User: The target is a putative pterin-4-alpha-carbinolamine dehydratase from the Patescibacteria group.

Target sequence: MKIHLTDKKCVACEGGIPPLTPDEIAVFQPQVSEWIVSKDGLSISRELTFKDFKEAVSFLNEVANVAEEEGHHPDINLHAFRKVSITLSTHAISGLSENDFIVAAKIDQLV

Starting antibody Fv, with chains H: and L: each numbered sequentially: VH: QVQLQQSGAELARPGASVKLSCKASGYSYSYNTIQWLKQRPGQGLEWIGAINANTGLTKFTQKFKDKATLTADKSSTTAYMQLSSLASEDSAVYYCARTDYKSNAFEYWGQGTTLTVSS VL: QAVVTQESALTTSPGETVTLTCRSSTGADIGDYSVNWVQEKPDHLFTGLIGGTSKRVPGVPARFSGSLIGDKAALIITGAQTEDEAIYFCALKYNSIWVFGGGTKLTVL

A model of the two together, with the target as the first chain:
């Protein structure tokens, strides 16, 4: 039985296993449709725009809580004082894992 | 104990606007996402949208994106929903509820605000 | 457009196990949704029971559990009690949008 990404918990990802294939990515993407898969299929990203700098920083603190609880951390870029870009990938396998999609789905719940 | 206190009943004319409030008290450091729902007499619940009071981010169903405006005042811990261009189908009880990020549960509910739109 | 379908009414007895179900009319697998269960008691008293498909809200009695069974989401009340007489709504979340079912009126006799 398939389980929604937000109902899952990240698990440690060991090196030496392959990244998700395009077909596997396609299974998860409908649950995180606001996230863009990179051209090379190795990362996913989402950009958000806030009213001001303080709201952008407040969002990043909420993202930090998600990342710490899951043990899986995105790359974060705050630019133009109120724009946040979040990028997820799994460095141990140089590509995407299910953990990237779990964290993406949980970040989307912060809205 | 988290409590959500909603504003009192509203009587409005067609074409008018109304602003409903949802004040939170007893908060700790948890998330502050406020969900808004509509219930017409004899009908189930209909989700309107949500606002993250800390970040200002909003989300709506397509049906309500031009009908409802969500705002929040972090200093007073109050969320607001403004309904515009009121019509008879907007007569309903409106609820606010708070969700917890971890379980995504509608854990705490306001008592509801009755809106009557009549000519 | 998603339509969320629940039984309109169910009757059970104290001590019995009753299962309330919830399904979507779309072609999507029920596992594509995160499921929430909400109880409405008289005087419009709403209480969250289950979030994240199976996670009980703190303070909710252990007799309430949530799961997926076949193509449906299920709220299971193991050993129903007279105070469980209420209306039960399921809500399905997909792409951060919630759709509520029509509610199941549970009678406990």
């Amino acid at each position: 039985m398939k389980i929604h990404l937000t109902d899952k918990k990240c698990v440690a990802c060991e090196g030496g296993i392959p990244p998700l294939t395009p077909d596997e990515i396609a299974v998860f993407q409908p649950q995180v449709s606001e996230w863009i898969v990179s051209k090379d299929g190795l990362s996913i990203s989402r950009e958000l725009t806030f009213k001001d700098f303080k709201e952008a920083v407040s969002f990043l603190n909420e993202v930090a809580n998600v990342a710490e609880e899951e043990g899986h951390h995105p790359d974060i870029n705050l630019h133009a004082f109120r724009k946040v870009s979040i990028t997820l990938s799994t460095h141990a396998i140089s590509g995407l894992s299910e953990n990237d999609f779990i964290v993406a789905a949980k970040i989307d719940q912060l809205v | 104990q988290v409590q959500l206190q909603q504003s009192g009943a509203e009587l409005a004319r067609p074409g008018a606007s109304v602003k409903l409030s949802c004040k939170a008290s007893g908060y700790s450091y948890s998330y502050n996402t406020i969900q808004w729902l509509k219930q017409r007499p004899g009908q189930g619940l209909e989700w309107i949208g949500a606002i993250n009071a800390n970040t200002g981010l909003t989300k709506f169903t397509q049906k309500f994106k031009d009908k409802a405006t969500l705002t929040a005042d972090k200093s007073s811990t109050t969320a607001y929903m403004q309904l515009s261009s009121l019509a008879s189908e907007d007569s309903a009880v409106y609820y606010c509820a708070r969700t917890d990020y971890k379980s995504n549960a509608f854990e705490y509910w306001g008592q509801g605000t009755t809106l009557t739109v009549s000519s | 457009q998603a339509v969320v379908t629940q039984e309109s009414a169910l009757t059970t007895s104290p001590g019995e196990t009753v299962t309330l179900t919830c399904r979507s009319s779309t072609g999507a697998d029920i596992g594509d949704y995160s499921v929430n269960w909400v109880q409405e008691k008289p005087d419009h008293l709403f209480t969250g029971l289950i979030g994240g498909t199976s996670k009980r809200v703190p303070g909710v009695p252990a007799r309430f559990s949530g799961s997926l069974i076949g193509d449906k989401a299920a709220l299971i009340i193991t050993g129903a009690q007279t105070e469980d007489e209420a209306i039960y709504f399921c809500a399905l979340k997909y792409n951060s949008i919630w759709v509520f079912g029509g509610g199941t009126k549970l009678t406990v006799l």

Expert: All structures and binding effects here are model predictions, not experimental results.

User: What does L:p.Ser34Leu do?

Expert: L:Ser34, in CDR-L1, rests against the target's His4 and hydrogen-bonds to its Asp7. The candidate is far superior by the score and becomes the current lead. Leucine gives up that bond but keeps His4, perhaps covering the ring better with its larger nonpolar surface. Elsewhere, H:Lys59 gains a salt bridge to target Glu34 and other contacts shift, so the benefit may not be wholly local.

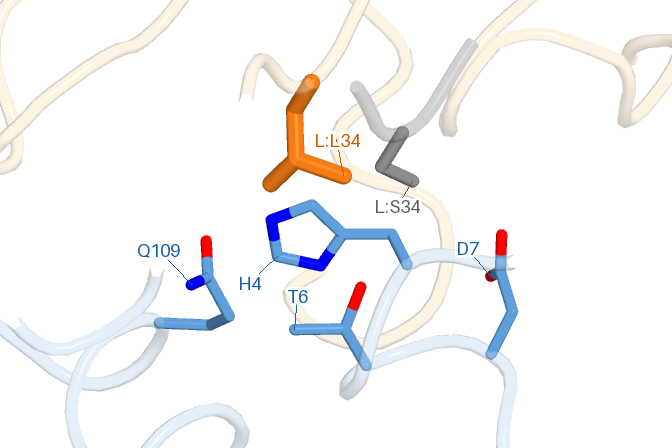
L:p.Ser34Leu beside target His4, Thr6, Asp7 and Gln109, with the old side chain gray, the new one orange and the target blue. Throughout, dashed lines are the polar contacts of just the one model drawn; the text goes by what most predictions agree on, which may be fewer bonds.

User: How about H:p.Leu57Phe/L:p.Gly31Ser/L:p.Asn95Asp?

Expert: H:Leu57, in CDR-H2, nestles against target Phe50, Phe59 and Val111. L:Gly31 grazes Lys2, His4 and Gln31, and L:Asn95 hydrogen-bonds to Ser33. By the score, this combination is far inferior to the current lead. H:Phe57 trades Phe59 for Leu48, L:Ser31 meets Lys2, and L:Asp95 keeps Ser33. Hydrogen bonds from H:Asn52 to Glu62 and L:Lys93 to Gln109 disappear. The bulkier ring may fit poorly, but no mutation is isolated.

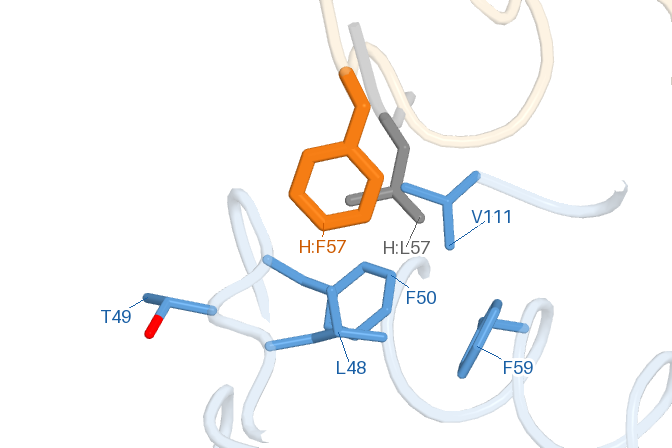
H:p.Leu57Phe with target Leu48, Thr49, Phe50, Phe59 and Val111.

User: And H:p.Ser103Asn?

Expert: H:Ser103, in CDR-H3, has no lasting contact with the target. The candidate is level with the current lead, which stays. Asparagine makes no steady contact either, probably explaining the tie.

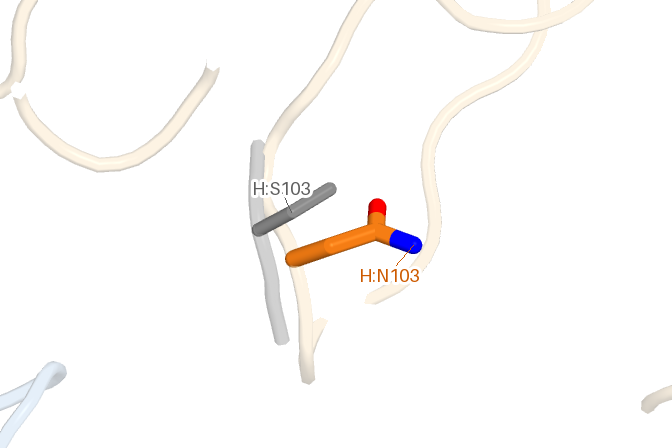
H:p.Ser103Asn, with no target residue close enough to draw.

User: What happens with H:p.Tyr31Ile?

Expert: H:Tyr31, in CDR-H1, lies against target Glu62 and Asn65, hydrogen-bonding to the latter. The score is essentially unchanged, and the mutation is not kept. Isoleucine contacts Glu62 and Leu110, so nonpolar packing may offset the lost bond.

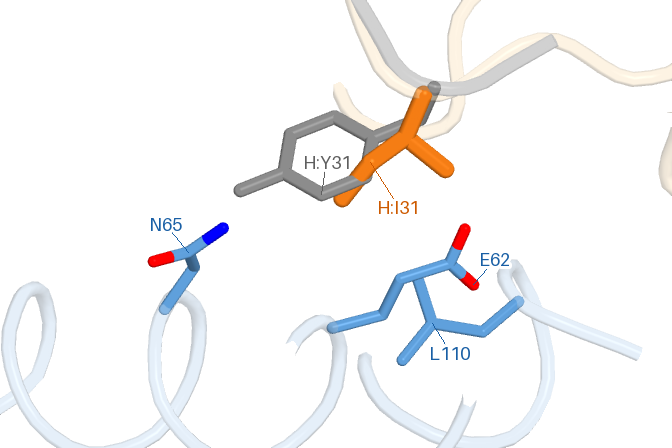
H:p.Tyr31Ile with target Glu62, Asn65 and Leu110.

User: What about H:p.Gly56Pro?

Expert: H:Gly56, in CDR-H2, just brushes target Glu55. This candidate comes out far inferior by the score. Proline presses against Glu55 and some contacts form elsewhere, but H:Thr55 loses Ser58 and H:Tyr101 loses Leu110. The loop may need a backbone shape that glycine allows and proline's ring prevents.

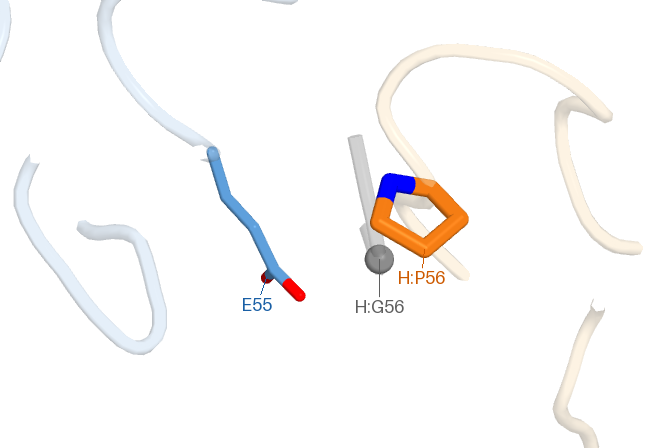
H:p.Gly56Pro beside target Glu55.

User: Does L:p.Thr53Ala matter?

Expert: In the current lead, L:Thr53 of CDR-L2 only skims target Met1. The score hardly distinguishes the two designs, so threonine stays. Alanine has no steady contact, suggesting that little depends on this side chain.

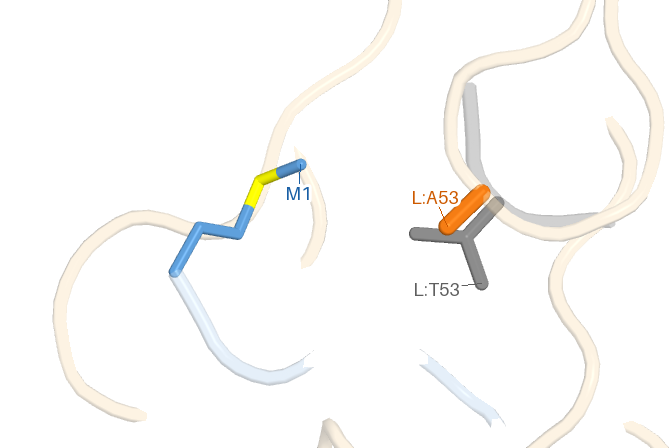
L:p.Thr53Ala near target Met1.

User: How does H:p.Lys102Asp/L:p.Gly52Tyr/L:p.Asn95Thr fare?

Expert: H:Lys102, in CDR-H3, forms a salt bridge with target Glu69. L:Gly52 grazes Asp7, and L:Asn95 hydrogen-bonds to Ser33. The result is far inferior by the score. The binder cannot be placed reliably, leaving its new contacts unknown. Aspartate could repel Glu69 and tyrosine could crowd the space glycine leaves, but neither is tested alone.

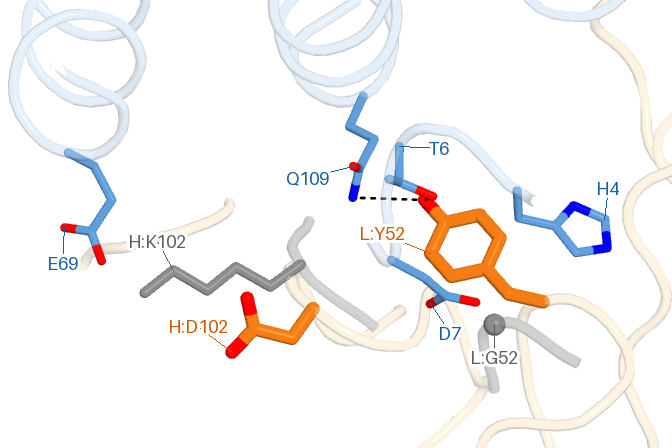
L:p.Gly52Tyr and H:p.Lys102Asp with target His4, Thr6, Asp7, Glu69 and Gln109.

User: And H:p.Tyr31Met/L:p.Leu34Phe/L:p.Lys93Arg?

Expert: H:Tyr31 contacts target Glu62 and Asn65, L:Leu34 covers His4, and L:Lys93, in CDR-L3, hydrogen-bonds to Gln109. By the score, the candidate is inferior, and the current lead stands. H:Met31 touches Glu62, Asn65 and Leu110 without tyrosine's hydrogen bond, L:Phe34 extends to Thr6, and L:Arg93 merely brushes Gln109. Lost polar contacts or the larger ring could be responsible.

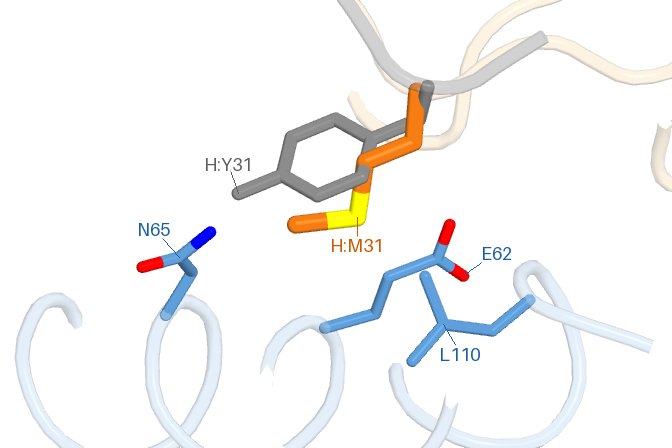
H:p.Tyr31Met with target Glu62, Asn65 and Leu110.

User: What comes of H:p.Tyr31Ile/H:p.Thr33Leu/L:p.Lys93Arg?

Expert: H:Tyr31 and L:Lys93 start with those same contacts, while H:Thr33, in CDR-H1, grazes target Gln109. This combination is superior by the score, and all three mutations enter the current lead.

H:Ile31 lightly touches Glu62 and Leu110, and H:Leu33 skims Gln109, Leu110 and Val111. L:Arg93 hydrogen-bonds to the backbone of Asp108 and Val111. H:Leu57 also gains Leu48, while H:Tyr101 loses its bond to Glu69. Leucine may suit the target's nonpolar C-terminal residues, and arginine offers several donors to backbone oxygens. Yet isoleucine alone was neutral and arginine also appeared in an inferior candidate, so no single mutation earns the credit.

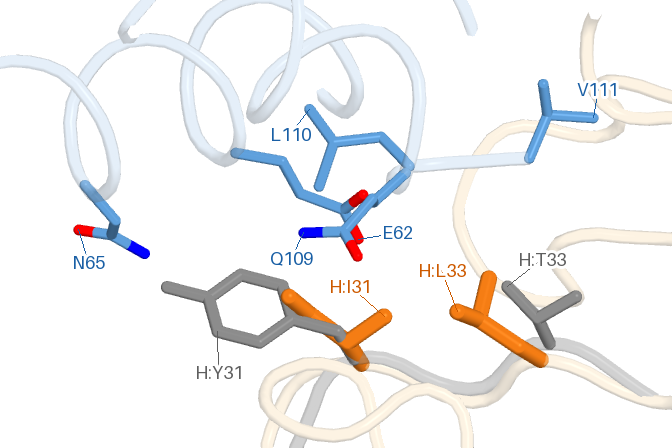
H:p.Tyr31Ile and H:p.Thr33Leu with target Glu62, Asn65, Gln109, Leu110 and Val111.

User: What about H:p.Ser30Gly/H:p.Leu33Tyr/L:p.Ser96Trp?

Expert: H:Ser30 has no steady contact, H:Leu33 skims target Gln109, Leu110 and Val111, and L:Ser96 brushes Glu34, Asp108 and Val111. The score puts this candidate as far inferior to the current lead. No dependable binding arrangement emerges. Two large rings may overcrowd the target's C-terminus, though that is only an inference.

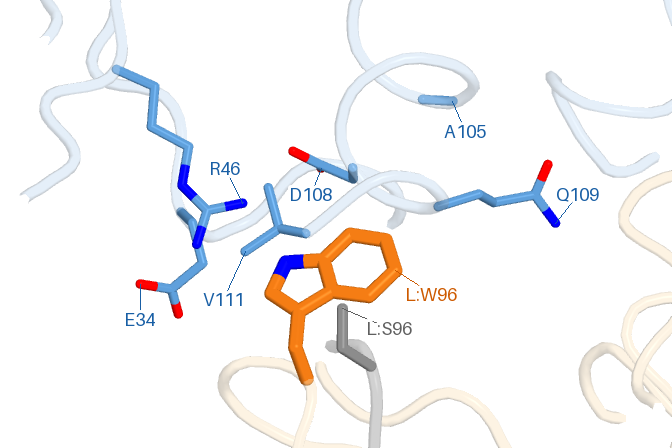
L:p.Ser96Trp with target Glu34, Arg46, Ala105, Asp108, Gln109 and Val111.

User: How does H:p.Ile31Val/H:p.Leu57Arg/L:p.Asp32Tyr compare?

Expert: H:Ile31 grazes target Glu62 and Leu110, and H:Leu57 sits against Leu48, Phe50, Phe59 and Val111. L:Asp32 forms a salt bridge with Lys2, touches Pro30 and hydrogen-bonds to Gln31. Together, the mutations are far inferior by the score.

H:Val31 packs against Glu62 and Leu110. H:Arg57 bonds to the Thr49 backbone, but loses Leu48 and Phe59 and approaches the similarly charged Arg46. L:Tyr32 still touches Pro30 and Gln31 but loses both polar interactions. Charge on a hydrophobic patch and the missing salt bridge are plausible, unseparated causes.

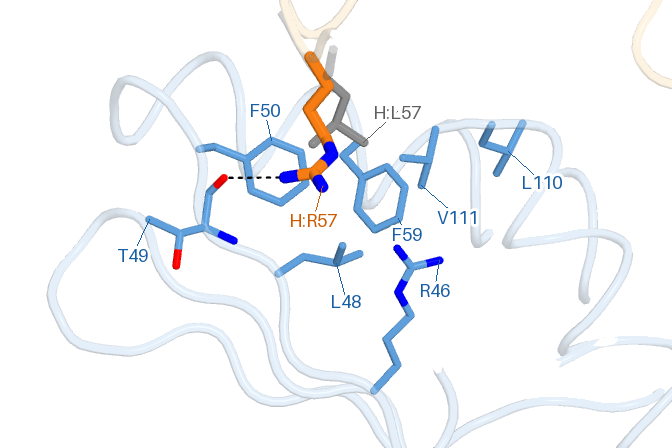
H:p.Leu57Arg with target Arg46, Leu48, Thr49, Phe50, Phe59, Leu110 and Val111.

User: What does H:p.Ser28Thr do?

Expert: H:Ser28, in CDR-H1, makes no persistent target contact. The candidate ties by the score and is not adopted. Threonine likewise stays clear of the target. L:Arg93 loses its bond to Val111, apparently at little cost.

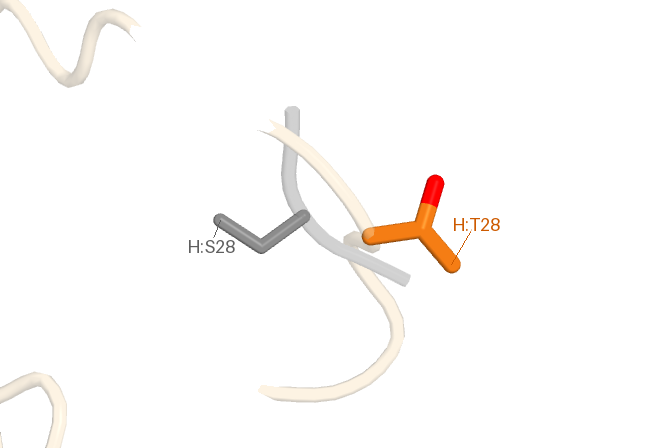
H:p.Ser28Thr, with no target residue near enough to show.

User: And L:p.Ile97Val?

Expert: L:Ile97, in CDR-L3, lacks a steady target contact. By the score, the two designs are comparable, and isoleucine remains. Valine does not engage the target either. L:Ser96 gains a hydrogen bond to Glu34 as L:Arg93 loses its bond to Val111, possibly an even exchange.

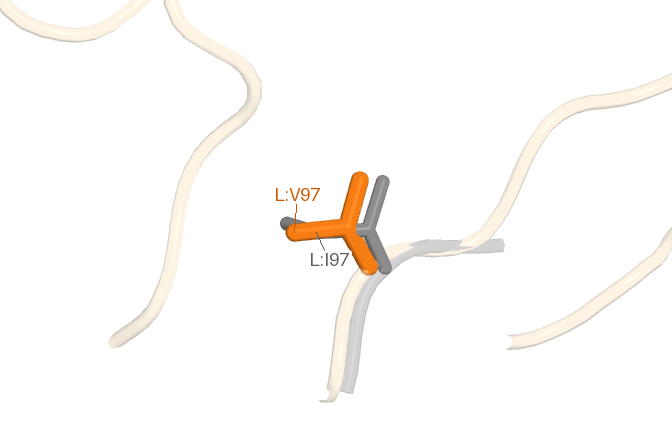
L:p.Ile97Val, with no target residue within drawing range.

User: What about L:p.Gly31Ser alone?

Expert: L:Gly31 lightly touches target Lys2, His4 and Gln31. The score is about the same, so the current lead stays. Serine rests against Met1 and Lys2 with no evident benefit. This tolerance points toward H:Phe57 or L:Asp95 as the trouble in the earlier combination, although the lead has changed since then.

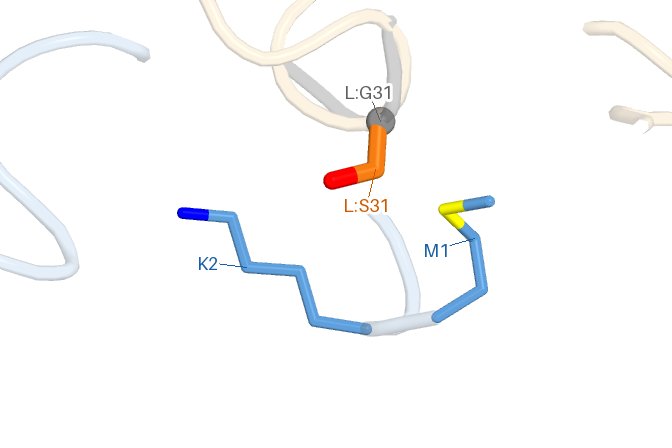
L:p.Gly31Ser beside target Met1 and Lys2.

User: How does H:p.Gly56Pro fare in the current lead?

Expert: H:Gly56 still just brushes target Glu55. The candidate is far inferior by the score. Proline again meets Glu55 while H:Thr55 loses Ser58. H:Leu57 also loses Leu48, and L:Arg93 its bond to Val111. The same outcome in two backgrounds supports the idea that proline distorts this loop.

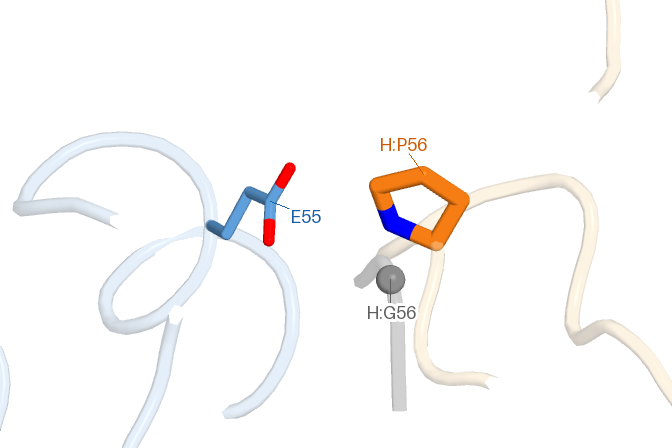
H:p.Gly56Pro in the current lead, beside target Glu55.

User: And L:p.Tyr33Phe/L:p.Leu34Trp/L:p.Ser96Thr?

Expert: L:Tyr33 grazes target His4, L:Leu34 packs against it, and L:Ser96 skims Glu34, Asp108 and Val111. This set proves far inferior by the score. L:Phe33 still grazes His4, L:Trp34 reaches both His4 and Thr6, and L:Thr96 has no steady contact. The salt bridge from H:Lys59 to Glu34 disappears, as do the H:Leu57 contact with Leu48 and the L:Arg93 bond to Val111. Both candidates with a ring at L:34 are inferior, hinting at a size limit, though each carries other mutations.

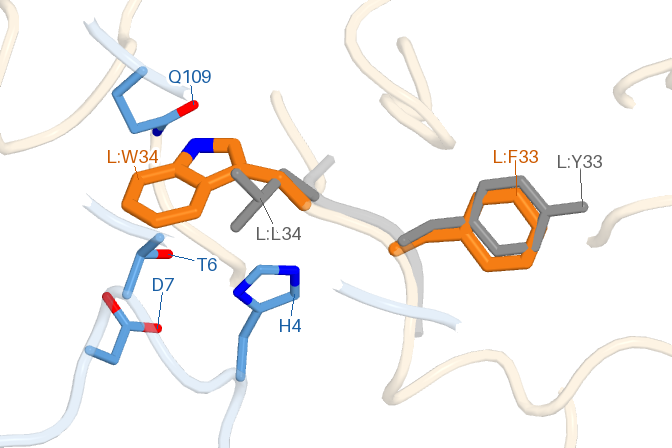
L:p.Leu34Trp and L:p.Tyr33Phe with target His4, Thr6, Asp7 and Gln109.

User: Which design is best overall?

Expert: The one carrying H:p.Tyr31Ile/H:p.Thr33Leu/L:p.Ser34Leu/L:p.Lys93Arg. It is far superior to the start by the score, and its interface is predicted with confidence.

Final sequence: VH: QVQLQQSGAELARPGASVKLSCKASGYSYSINLIQWLKQRPGQGLEWIGAINANTGLTKFTQKFKDKATLTADKSSTTAYMQLSSLASEDSAVYYCARTDYKSNAFEYWGQGTTLTVSS VL: QAVVTQESALTTSPGETVTLTCRSSTGADIGDYLVNWVQEKPDHLFTGLIGGTSKRVPGVPARFSGSLIGDKAALIITGAQTEDEAIYFCALRYNSIWVFGGGTKLTVL

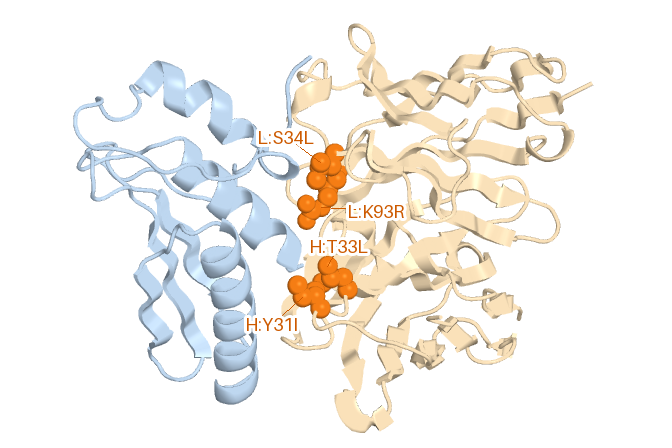
The whole final complex, with the target pale blue, the binder pale orange and side chains that differ from the start as orange spheres.

User: What does this target want from a binder?

Expert: The predictions favor medium-sized nonpolar side chains in two places: leucine at L:34 against target His4, the clearest single gain, and leucine at H:57 against Leu48, Phe50, Phe59 and Val111. Near the target's C-terminus, they favor H:Ile31, H:Leu33 and L:Arg93 as a set.

The modelled interface also relies on complementary charges, although these are not tested singly. H:Lys59, H:Lys102 and L:Lys55 pair with target Glu34, Glu69 and Asp7, while L:Asp29 and L:Asp32 pair with Lys2. Amides supply hydrogen bonds: H:Asn52 and H:Asn54 to Glu62, H:Asn104 to Gln109, and L:Asn95 to Ser33. H:Tyr101 lies against Gln109 and Leu110, and L:Tyr94 against Pro30.

Small changes at H:28, H:103, L:31, L:53 and L:97 make little difference. The predictions argue most clearly against proline in place of H:Gly56. Less certainly, since the evidence comes from combinations, they disfavor aromatic rings at H:33, H:57, L:34, L:52 and L:96, positive charge at H:57, and removing the salt bridges at H:102 or L:32.